Antibody Fv variants against flagellar protein FlhE

The target was the flagellar protein FlhE from Brenneria: MRKRFSGLDQYLHLPREVMALFLLFPVCGVQAEERSGSWSDEGKQWVLNQRGRPAVSPLFSVSEKLPQSARVTTVYWQYKLTRKALPSGLKVMLCTTIRCMDLRGGKGISQAFTGDWAGHDFYFSFSLPGKGAIKPPIRVLDSQLIVNYQY

The starting Fv, numbered sequentially along each chain, was: VH: QVQLVQSGAEVKKPGASVKVSCKASGYTFTDYAIHWVRQAPGQGLEWMGRIDLDYDKIKYAPRLQDRVTMTRDTSTSTVYMELSSLRSEDTAVYYCARDYFDLRPLPGQFEYWGQGTTVTVSS VL: DVVMTQSPLSLPVTLGQPASISCKSSQSLLLYKGKYLLNWFQQRPGQSPRRLIYKASNRDSGVPDRFSGSGSGTDFTLKISRVEAEDVGVYYCMQNNYLTVTFGQGTRLEIK

Folding the sequences together gives this model.
Amino acid sequence: MRKRFSGLDQYLHLPREVMALFLLFPVCGVQAEERSGSWSDEGKQWVLNQRGRPAVSPLFSVSEKLPQSARVTTVYWQYKLTRKALPSGLKVMLCTTIRCMDLRGGKGISQAFTGDWAGHDFYFSFSLPGKGAIKPPIRVLDSQLIVNYQY
Amino acid sequence: QVQLVQSGAEVKKPGASVKVSCKASGYTFTDYAIHWVRQAPGQGLEWMGRIDLDYDKIKYAPRLQDRVTMTRDTSTSTVYMELSSLRSEDTAVYYCARDYFDLRPLPGQFEYWGQGTTVTVSS
Amino acid sequence: DVVMTQSPLSLPVTLGQPASISCKSSQSLLLYKGKYLLNWFQQRPGQSPRRLIYKASNRDSGVPDRFSGSGSGTDFTLKISRVEAEDVGVYYCMQNNYLTVTFGQGTRLEIK
């Protein structure tokens, strides 16, 4: 639950002694800590079925409105495929409209997006080199993203 | 039901190598990572590295990367840690531990540990 | 690297009295909305480490309710409400951000 001080001004009818007590407890110490937060999205599935064409995930999006001051600190990411091992030559990226980063393995942490606005949509892009259908298709069964931020 | 059973104690001379095994049972071996952690006598826990079994990725602790090798045998559900060019300060109990990283509330990190393998390096 | 600092390193306690162990990290351990990548382990003499607390505040199955974990960001605490003789051992905090794993130095709990 977010704690907001906007409701305190509704008590302007308080006695002067109580009003002075509120003024004697400045919120400077409370505001010394930067606010932080996080959002996550998960459970998206998609299919990589063609070589030479990227398979792009659905968007991973924040469900709440974020202020422009919310800046990414770290991003945790994870995916699982129908295969137990990554196919040779598989290139996986995690992207926003601003930048992509190459991913290694099936899970990790990234600081590549640090300082970006935390409200950007993210997506994964999978590609295998060559041509032709992938048989059987590779399915992304489980996907998870956490975006941590401060503001 | 999850178990990690390690190989027996080893006594080695300086300059030799040691290979410790960790046999997993009671779960799907390739869905989890195995970490190695060691503890010198009277000292704290030192992380040595991990092997991610679901996509065959390995990360070694930087201080040990030149001397440690981690491998696996999926057919026997066994992970191996080999430490080369042994020194007396490598005398320790070596543990394997299972890891599962997940965003969900389920527990998974270092919930299960092997019983430990004592390695003694003496001249 | 994330540095984990425990205090105190030695903790003599009278049976039945509370104990409190602090763990501080050099970086935020935030995973998601009040969940932190901070674990607490107990190592009894001659035994493998045993996880007590995961994600800062969640007690493992079979861990007595006198153990509790709390904290946020970089500051975390393990509390034992009433120390019992079986609690003797060394307690470690650990972070695992999936890049590296770091343990605190350990806190040796002993009965006075």
């Amino acid at each position: 639950m977010r704690k907001r001080f906007s409701g305190l001004d509704q008590y302007l009818h308080l006695p002067r002694e109580v009003m002075a007590l509120f003024l004697l407890f400045p919120v400077c110490g409370v505001q010394a800590e930067e606010r932080s937060g996080s959002w996550s999205d998960e459970g998206k599935q998609w299919v990589l079925n063609q070589r030479g064409r990227p398979a792009v995930s659905p968007l991973f999006s924040v469900s709440e409105k974020l202020p422009q001051s919310a800046r990414v600190t770290t991003v945790y990411w994870q995916y699982k495929l129908t295969r137990k091992a990554l196919p040779s030559g598989l290139k996986v990226m995690l992207c926003t409209t601003i930048r992509c980063m190459d991913l290694r393995g099936g899970k990790g942490i990234s600081q590549a997006f640090t300082g970006d606005w935390a409200g950007h949509d993210f997506y994964f892009s999978f590609s295998l080199p060559g041509k032709g259908a992938i048989k059987p298709p590779i399915r992304v069964l489980d996907s998870q993203l956490i975006v941590n931020y401060q503001y | 039901q999850v178990q990690l059973v390690q190989s027996g104690a080893e006594v080695k001379k300086p300059g030799a190598s040691v290979k410790v095994s960790c046999k997993a049972s009671g779960y799907t071996f390739t869905d989890y990572a195995i970490h190695w952690v060691r503890q010198a006598p009277g000292q704290g826990l030192e992380w040595m590295g991990r092997i991610d079994l679901d996509y065959d990725k390995i990360k070694y602790a930087p201080r040990l990367q030149d001397r440690v090798t981690m491998t696996r045998d999926t057919s026997t559900s066994t992970v191996y840690m080999e430490l080369s060019s042994l020194r007396s300060e490598d005398t320790a109990v070596y543990y394997c531990a299972r890891d599962y990283f997940d965003l969900r509330p389920l527990p998974g990190q270092f919930e299960y540990w092997g019983q430990g393998t004592t390695v003694t390096v003496s001249s | 690297d994330v540095v984990m600092t425990q205090s105190p390193l030695s903790l003599p306690v009278t049976l039945g009295q509370p104990a409190s162990i602090s763990c501080k990290s050099s970086q935020s351990l935030l995973l998601y909305k009040g969940k932190y990548l901070l674990n607490w382990f107990q190592q009894r003499p001659g035994q493998s480490p045993r996880r007590l607390i995961y994600k800062a505040s969640n007690r493992d199955s079979g861990v007595p309710d006198r153990f509790s974990g709390s904290g946020s960001g970089t500051d975390f605490t393990l509390k034992i409400s009433r120390v019992e003789a079986e609690d003797v051992g060394v307690y470690y905090c650990m972070q695992n951000n999936y890049l590296t794993v770091t343990f605190g130095q350990g806190t040796r709990l002993e009965i006075k």

All structures and binding effects described here came from prediction, and none was measured.

1. The first round combined VL N97K and VL Y98V in CDR-L3, and computed binding went down. These mutations added a positive charge and removed an aromatic ring. Neither the start nor the variant could be placed reliably on FlhE, so contacts offered no explanation. The start remained the current lead.

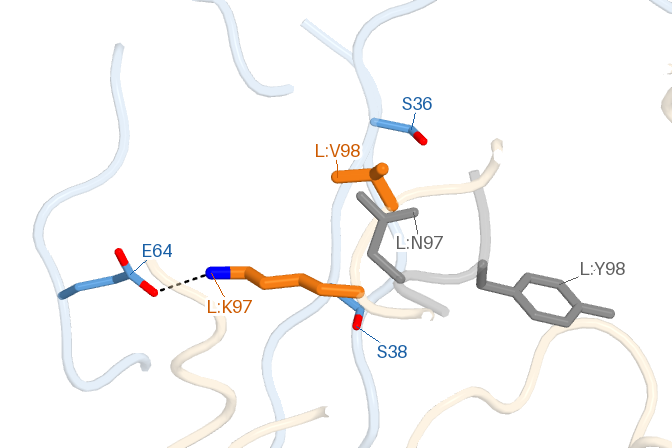
VL N97K and Y98V near target S36, S38 and E64, with the old binder overlaid on the new pose, old side chains gray, new ones orange and target residues blue. Here and below, any dashes link polar atoms that lie close in one sampled model; the text goes by what most predictions agree on, which may be fewer bonds.

2. With VH L103H in CDR-H3 and VL Y98W, computed binding also went down. A leucine became a polar ring and a tyrosine became a larger aromatic, but the binding mode was still too uncertain to interpret.

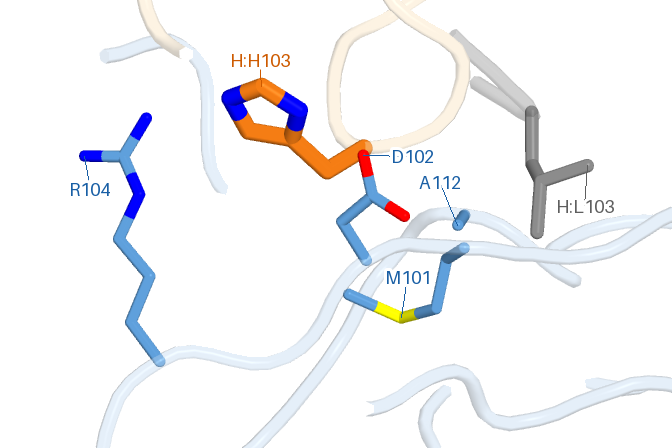
VH L103H near target M101, D102, R104 and A112, with the old binder overlaid on the new pose.

3. VL L99E, alone in CDR-L3, sent computed binding up. The Fv now had a defined position, with the glutamate resting against target I109. That contact hardly explained why an acid should outdo leucine, though a partly exposed site might have suited a polar side chain. This variant became the current lead.

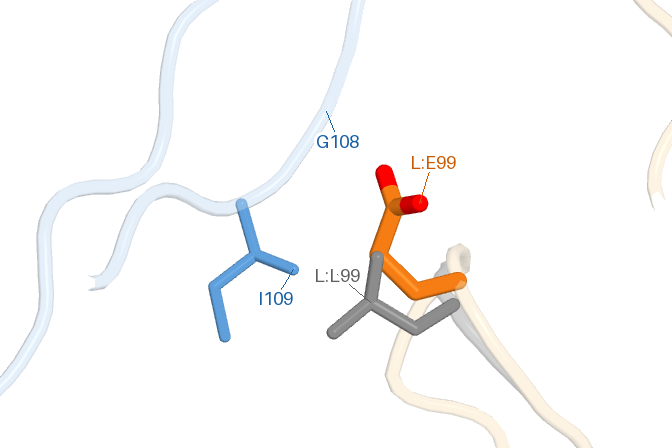
VL L99E beside target G108 and I109.

4. Pairing VH Y55H in CDR-H2 with VL Y32L in CDR-L1 drove computed binding down sharply. VH Y55 had hydrogen-bonded to the backbone of target L81 and lain against target K84, L86, G105 and G106. VL Y32 had covered target S38, W39, S40 and I146, with a hydrogen bond to S40. The smaller replacements may have fallen short of those partners, but the variant had no dependable pose to inspect.

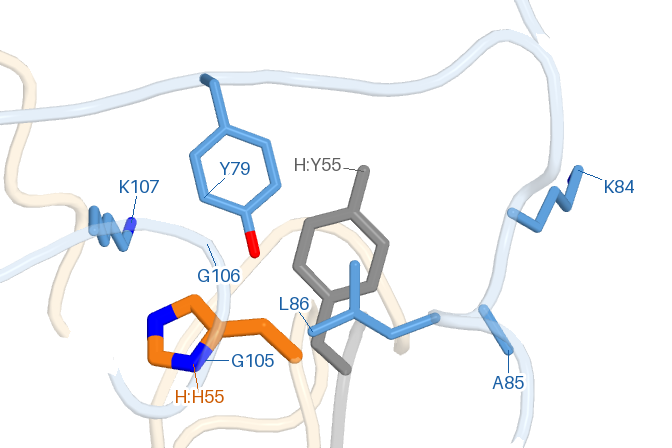
VH Y55H among target Y79, K84, A85, L86 and G105 to K107.

5. Next came VH D54E in CDR-H2 and VH Y100V in CDR-H3, and computed binding went far down. VH D54 had formed a salt bridge with target K107, while VH Y100 had only grazed target K80. The docking became uncertain. Glutamate kept the charge, so its extra length may have mattered, although the loss of the ring could also have been responsible.

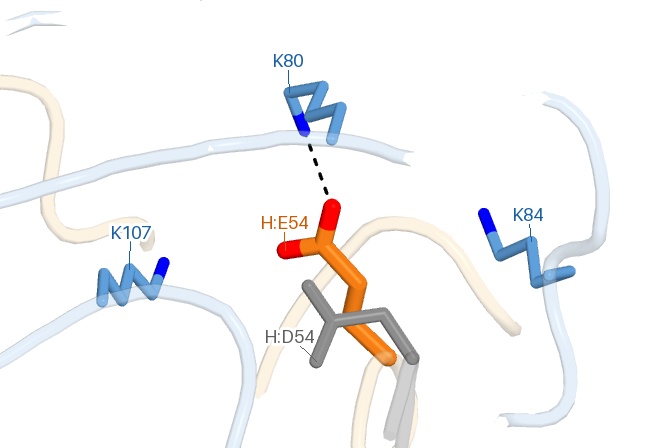
VH D54E with target K80, K84 and K107.

6. The single mutation VH L103V brought computed binding down. Leucine had nestled among target Y76, W77, Q78, Q144 and I146, its backbone hydrogen-bonded to Q78. Valine reached only Q144 and I146, and neighbouring VH D102 also lost its hydrogen bond to target Q78. The shorter, beta-branched side chain apparently could not span both target strands.

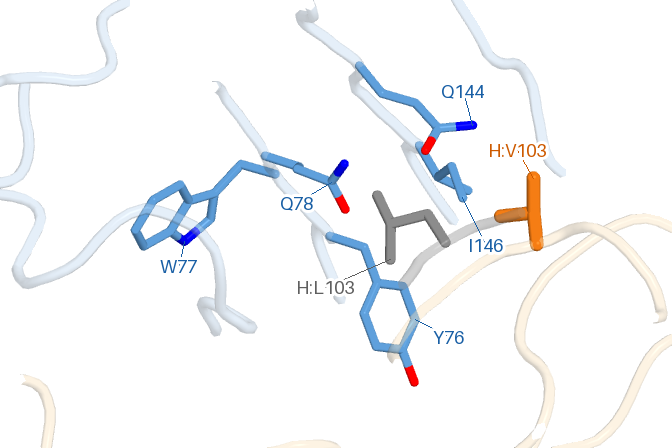
VH L103V against target Y76, W77, Q78, Q144 and I146.

7. VH D54E returned alongside VL E99Q, and computed binding went down steeply. The lead had linked VH D54 to target K107 by a salt bridge and set VL E99 against target I109; the variant could not be positioned with confidence. Lengthening one acid and neutralizing another were modest changes, and the pairing concealed which mattered more.

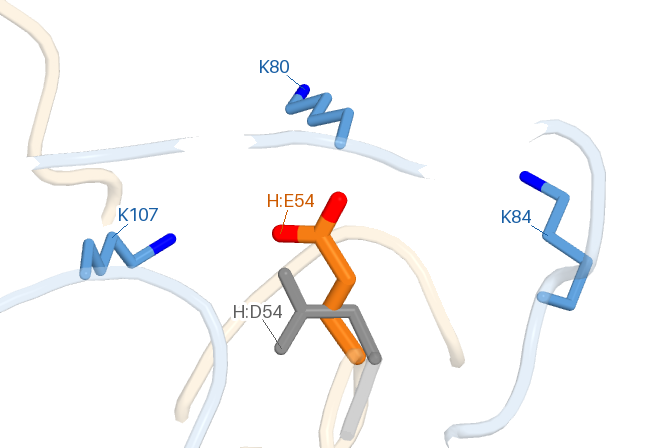
VH D54E near target K80, K84 and K107, with the variant overlaid on the earlier design's pose.

8. VH Y55D with VL Y32I took computed binding a long way down. Both tyrosines had supplied a broad surface and a hydrogen bond, the first around the target's K84 loop and the second around target S40. Replacing them with a short acid and an aliphatic residue left no reliable complex, plausibly because too much of that packing disappeared.

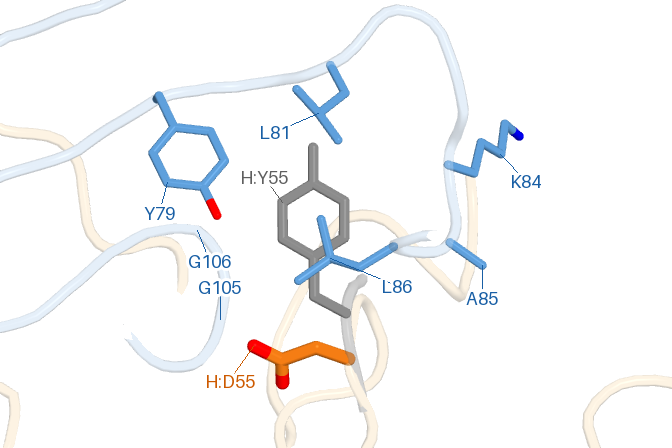
VH Y55D among target Y79, L81, K84 to L86, G105 and G106.

9. After VL L30I alone in CDR-L1, computed binding went down by a wide margin. Leucine had leaned on target N148, and with its isomer the Fv's placement became unclear. Branching closer to the backbone may have disturbed the loop, but that contact did not explain so large an effect.

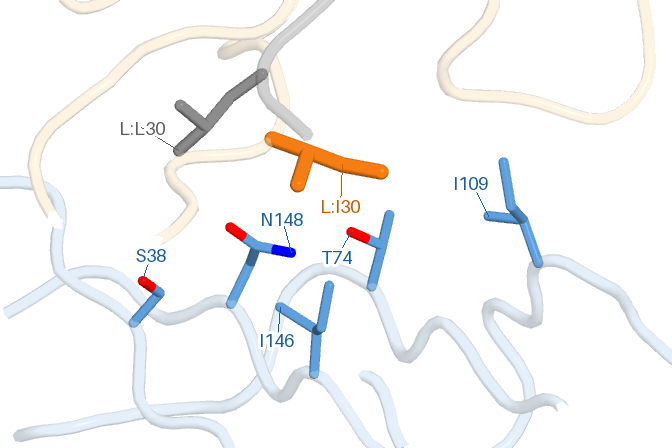
VL L30I with target S38, T74, I109, I146 and N148.

10. This round joined VH D54L to VL Y32R, and computed binding went sharply down. Leucine could not replace the aspartate's salt bridge to target K107, and arginine put a charge where tyrosine had met hydrophobic target I146. Either could have hurt, and no trustworthy pose emerged to separate them.

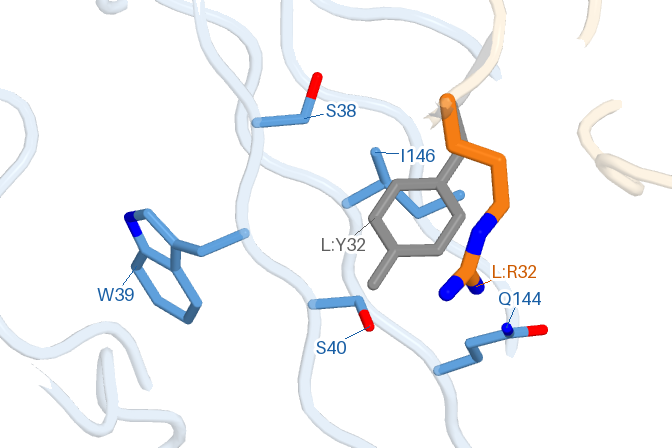
VL Y32R near target S38, W39, S40, Q144 and I146, with the variant overlaid on the earlier design's pose.

11. Adjacent CDR-H3 mutations, VH L103S and VH R104H, pushed computed binding far down. The leucine had filled the patch around target Y76 and I146, while the arginine had formed salt bridges with target E42 and D142 and touched Q144. The new arrangement was uncertain, but a small serine and a mostly neutral histidine seemed poorly suited to those roles.

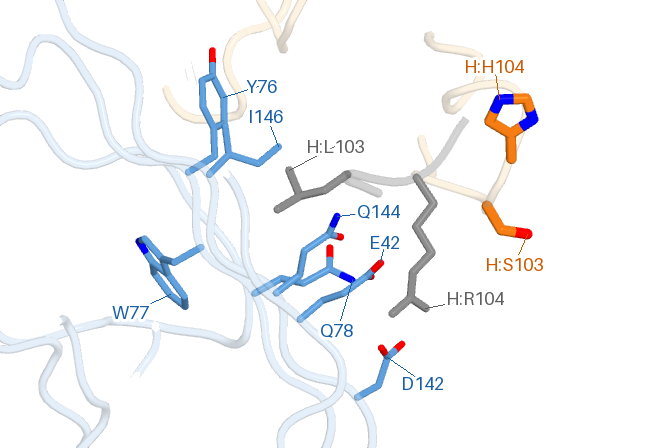
VH L103S and R104H near target E42, Y76, Q78, D142, Q144 and I146, with the variant overlaid on the earlier design's pose.

12. With VH K57E in CDR-H2 and VL L30Q, computed binding went up greatly. VH K57 had hydrogen-bonded to the backbone of target R104 and K107, placing a positive charge in a basic region; glutamate instead formed a salt bridge with target R104. VL Q30 made backbone and side-chain hydrogen bonds to target N148, which leucine had merely rested against. Elsewhere, VH D54 switched from target K107 to K80 and K84, and VL L31 reached target I146. VL Y32 lost its hydrogen bond to target S40, and VL E99 left target I109. Better charge matching and the new hydrogen bonds were both plausible causes, and both mutations passed into the current lead.

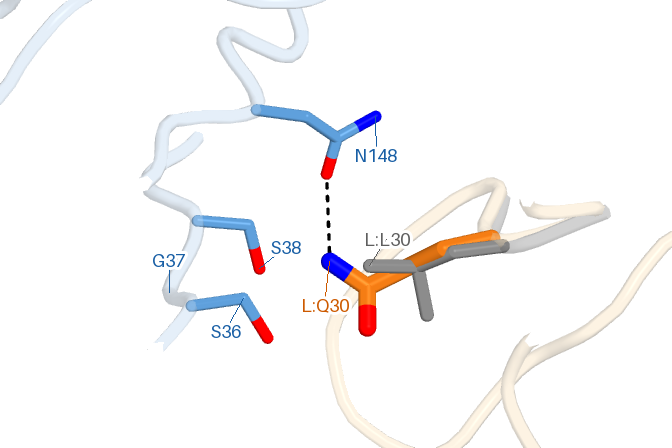
VL L30Q beside target S36, G37, S38 and N148.

13. VH F101L and VH R104Y, both in CDR-H3, sent computed binding down heavily. Phenylalanine had lain against target Y76, with a backbone hydrogen bond to target K107, whereas leucine only brushed target Q78 and K107. Tyrosine touched target Q144 but gave up the arginine's salt bridge to target D142. Bridges from VH D31 and D54 to target lysines vanished too. New contacts, VH D102 with target K80 and VL E99 with target I109, evidently did not compensate.

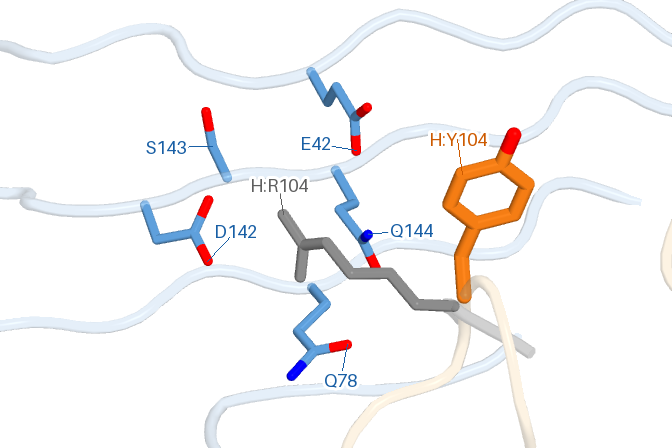
VH R104Y with target E42, Q78, D142, S143 and Q144.

14. When VH L53F in CDR-H2 accompanied VL Y32I, computed binding went up. VH L53 had made no lasting contact, and phenylalanine just skimmed target K84. VL I32 kept target I146 but released S38 to S40, while VL K33 gained a hydrogen bond to the backbone of target S36. VH D54 lost its bridge to target K80, and VH E57 left target G105. These mixed changes did not clearly explain the gain, but the pair was carried into the current lead. The tolerance of isoleucine here cast suspicion on VH Y55D in round 8, although the background differed.

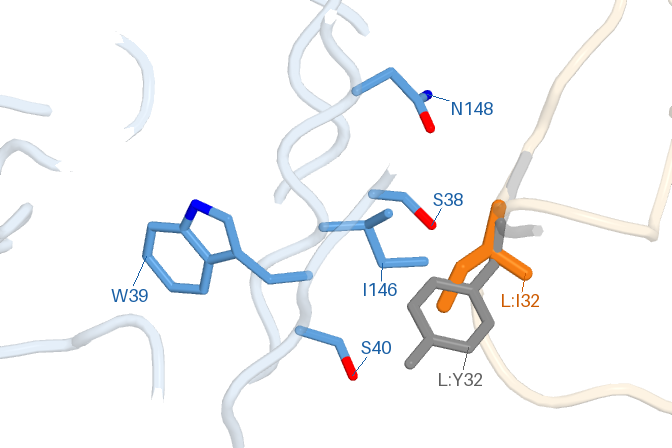
VL Y32I with target S38, W39, S40, I146 and N148.

15. VH L103I by itself took computed binding far down. Isoleucine retained target Y76, Q144 and I146 but lost W77 and Q78, including the backbone hydrogen bond. VH D102 again lost its bond to target Q78, VL L31 left target I146, and VH K59 came close to the like charge of target R104. Together with valine's result, this suggested that leucine's shape mattered beyond its hydrophobicity.

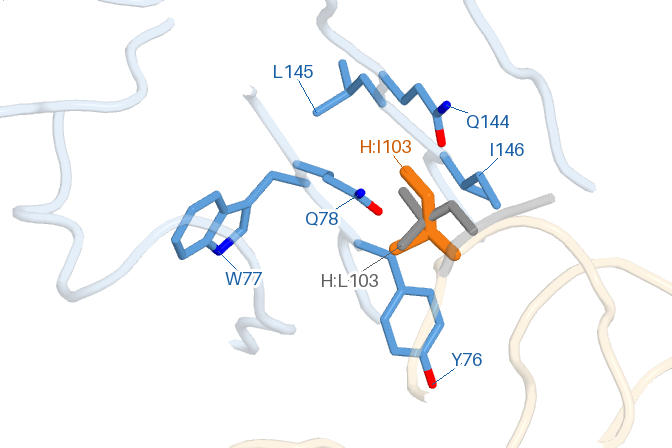
VH L103I against target Y76 to Q78 and Q144 to I146.

16. VH F101Y was combined with VL L37D in CDR-L1, and computed binding went down substantially. Both original side chains had pressed against target Y76. The tyrosine kept its backbone hydrogen bond to target K107 but packed there instead, and the aspartate scarcely reached Y76. Losing hydrophobic cover on that ring probably outweighed gains elsewhere, including a restored salt bridge between VH D54 and target K80.

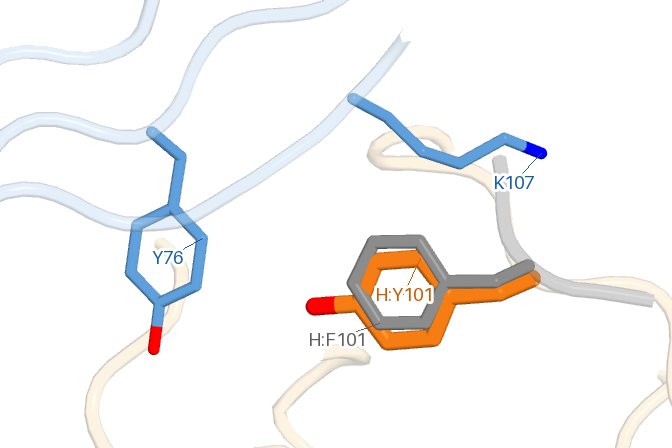
VH F101Y near target Y76 and K107, with the old binder overlaid on the new pose.

The best design was the lead from round 14, carrying VH L53F and K57E with VL L30Q, Y32I and L99E. Its computed binding was far above the start's, and its interface was confidently modelled.

Its sequence was: VH: QVQLVQSGAEVKKPGASVKVSCKASGYTFTDYAIHWVRQAPGQGLEWMGRIDFDYDEIKYAPRLQDRVTMTRDTSTSTVYMELSSLRSEDTAVYYCARDYFDLRPLPGQFEYWGQGTTVTVSS VL: DVVMTQSPLSLPVTLGQPASISCKSSQSLQLIKGKYLLNWFQQRPGQSPRRLIYKASNRDSGVPDRFSGSGSGTDFTLKISRVEAEDVGVYYCMQNNYETVTFGQGTRLEIK

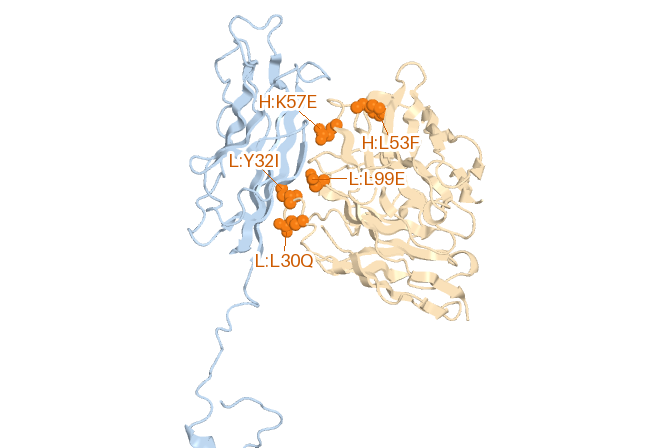
The whole final complex, with FlhE pale blue, the Fv pale orange and side chains that differ from the start as orange spheres.

Overall, the predictions favored hydrophobic cover over target Y76 and I146, supplied by VH F101 and L103 and by VL L31, I32 and L37. Leucine at VH 103 had the clearest support, since two single substitutions each lowered computed binding and broke hydrogen bonds to target Q78.

Around that core, they favored complementary charges: acids at VH 31, 52, 54 and 57 facing target K84, K107 and R104, and arginine at VH 104 facing target E42 and D142. They also favored tyrosine at VH 55 against the target's K84 loop and glutamine at VL 30 bonding to target N148, though these preferences rested on paired mutations or modelled contacts alone. Glutamate at VL 99 helped in isolation, despite making no contact in the final model.

The changes to avoid, on these predictions, were beta-branched residues at VH 103 and isoleucine at VL 30. Less certainly, the predictions also argued against replacing VH D54, Y55 or R104, or adding polar groups to the side chains covering target Y76.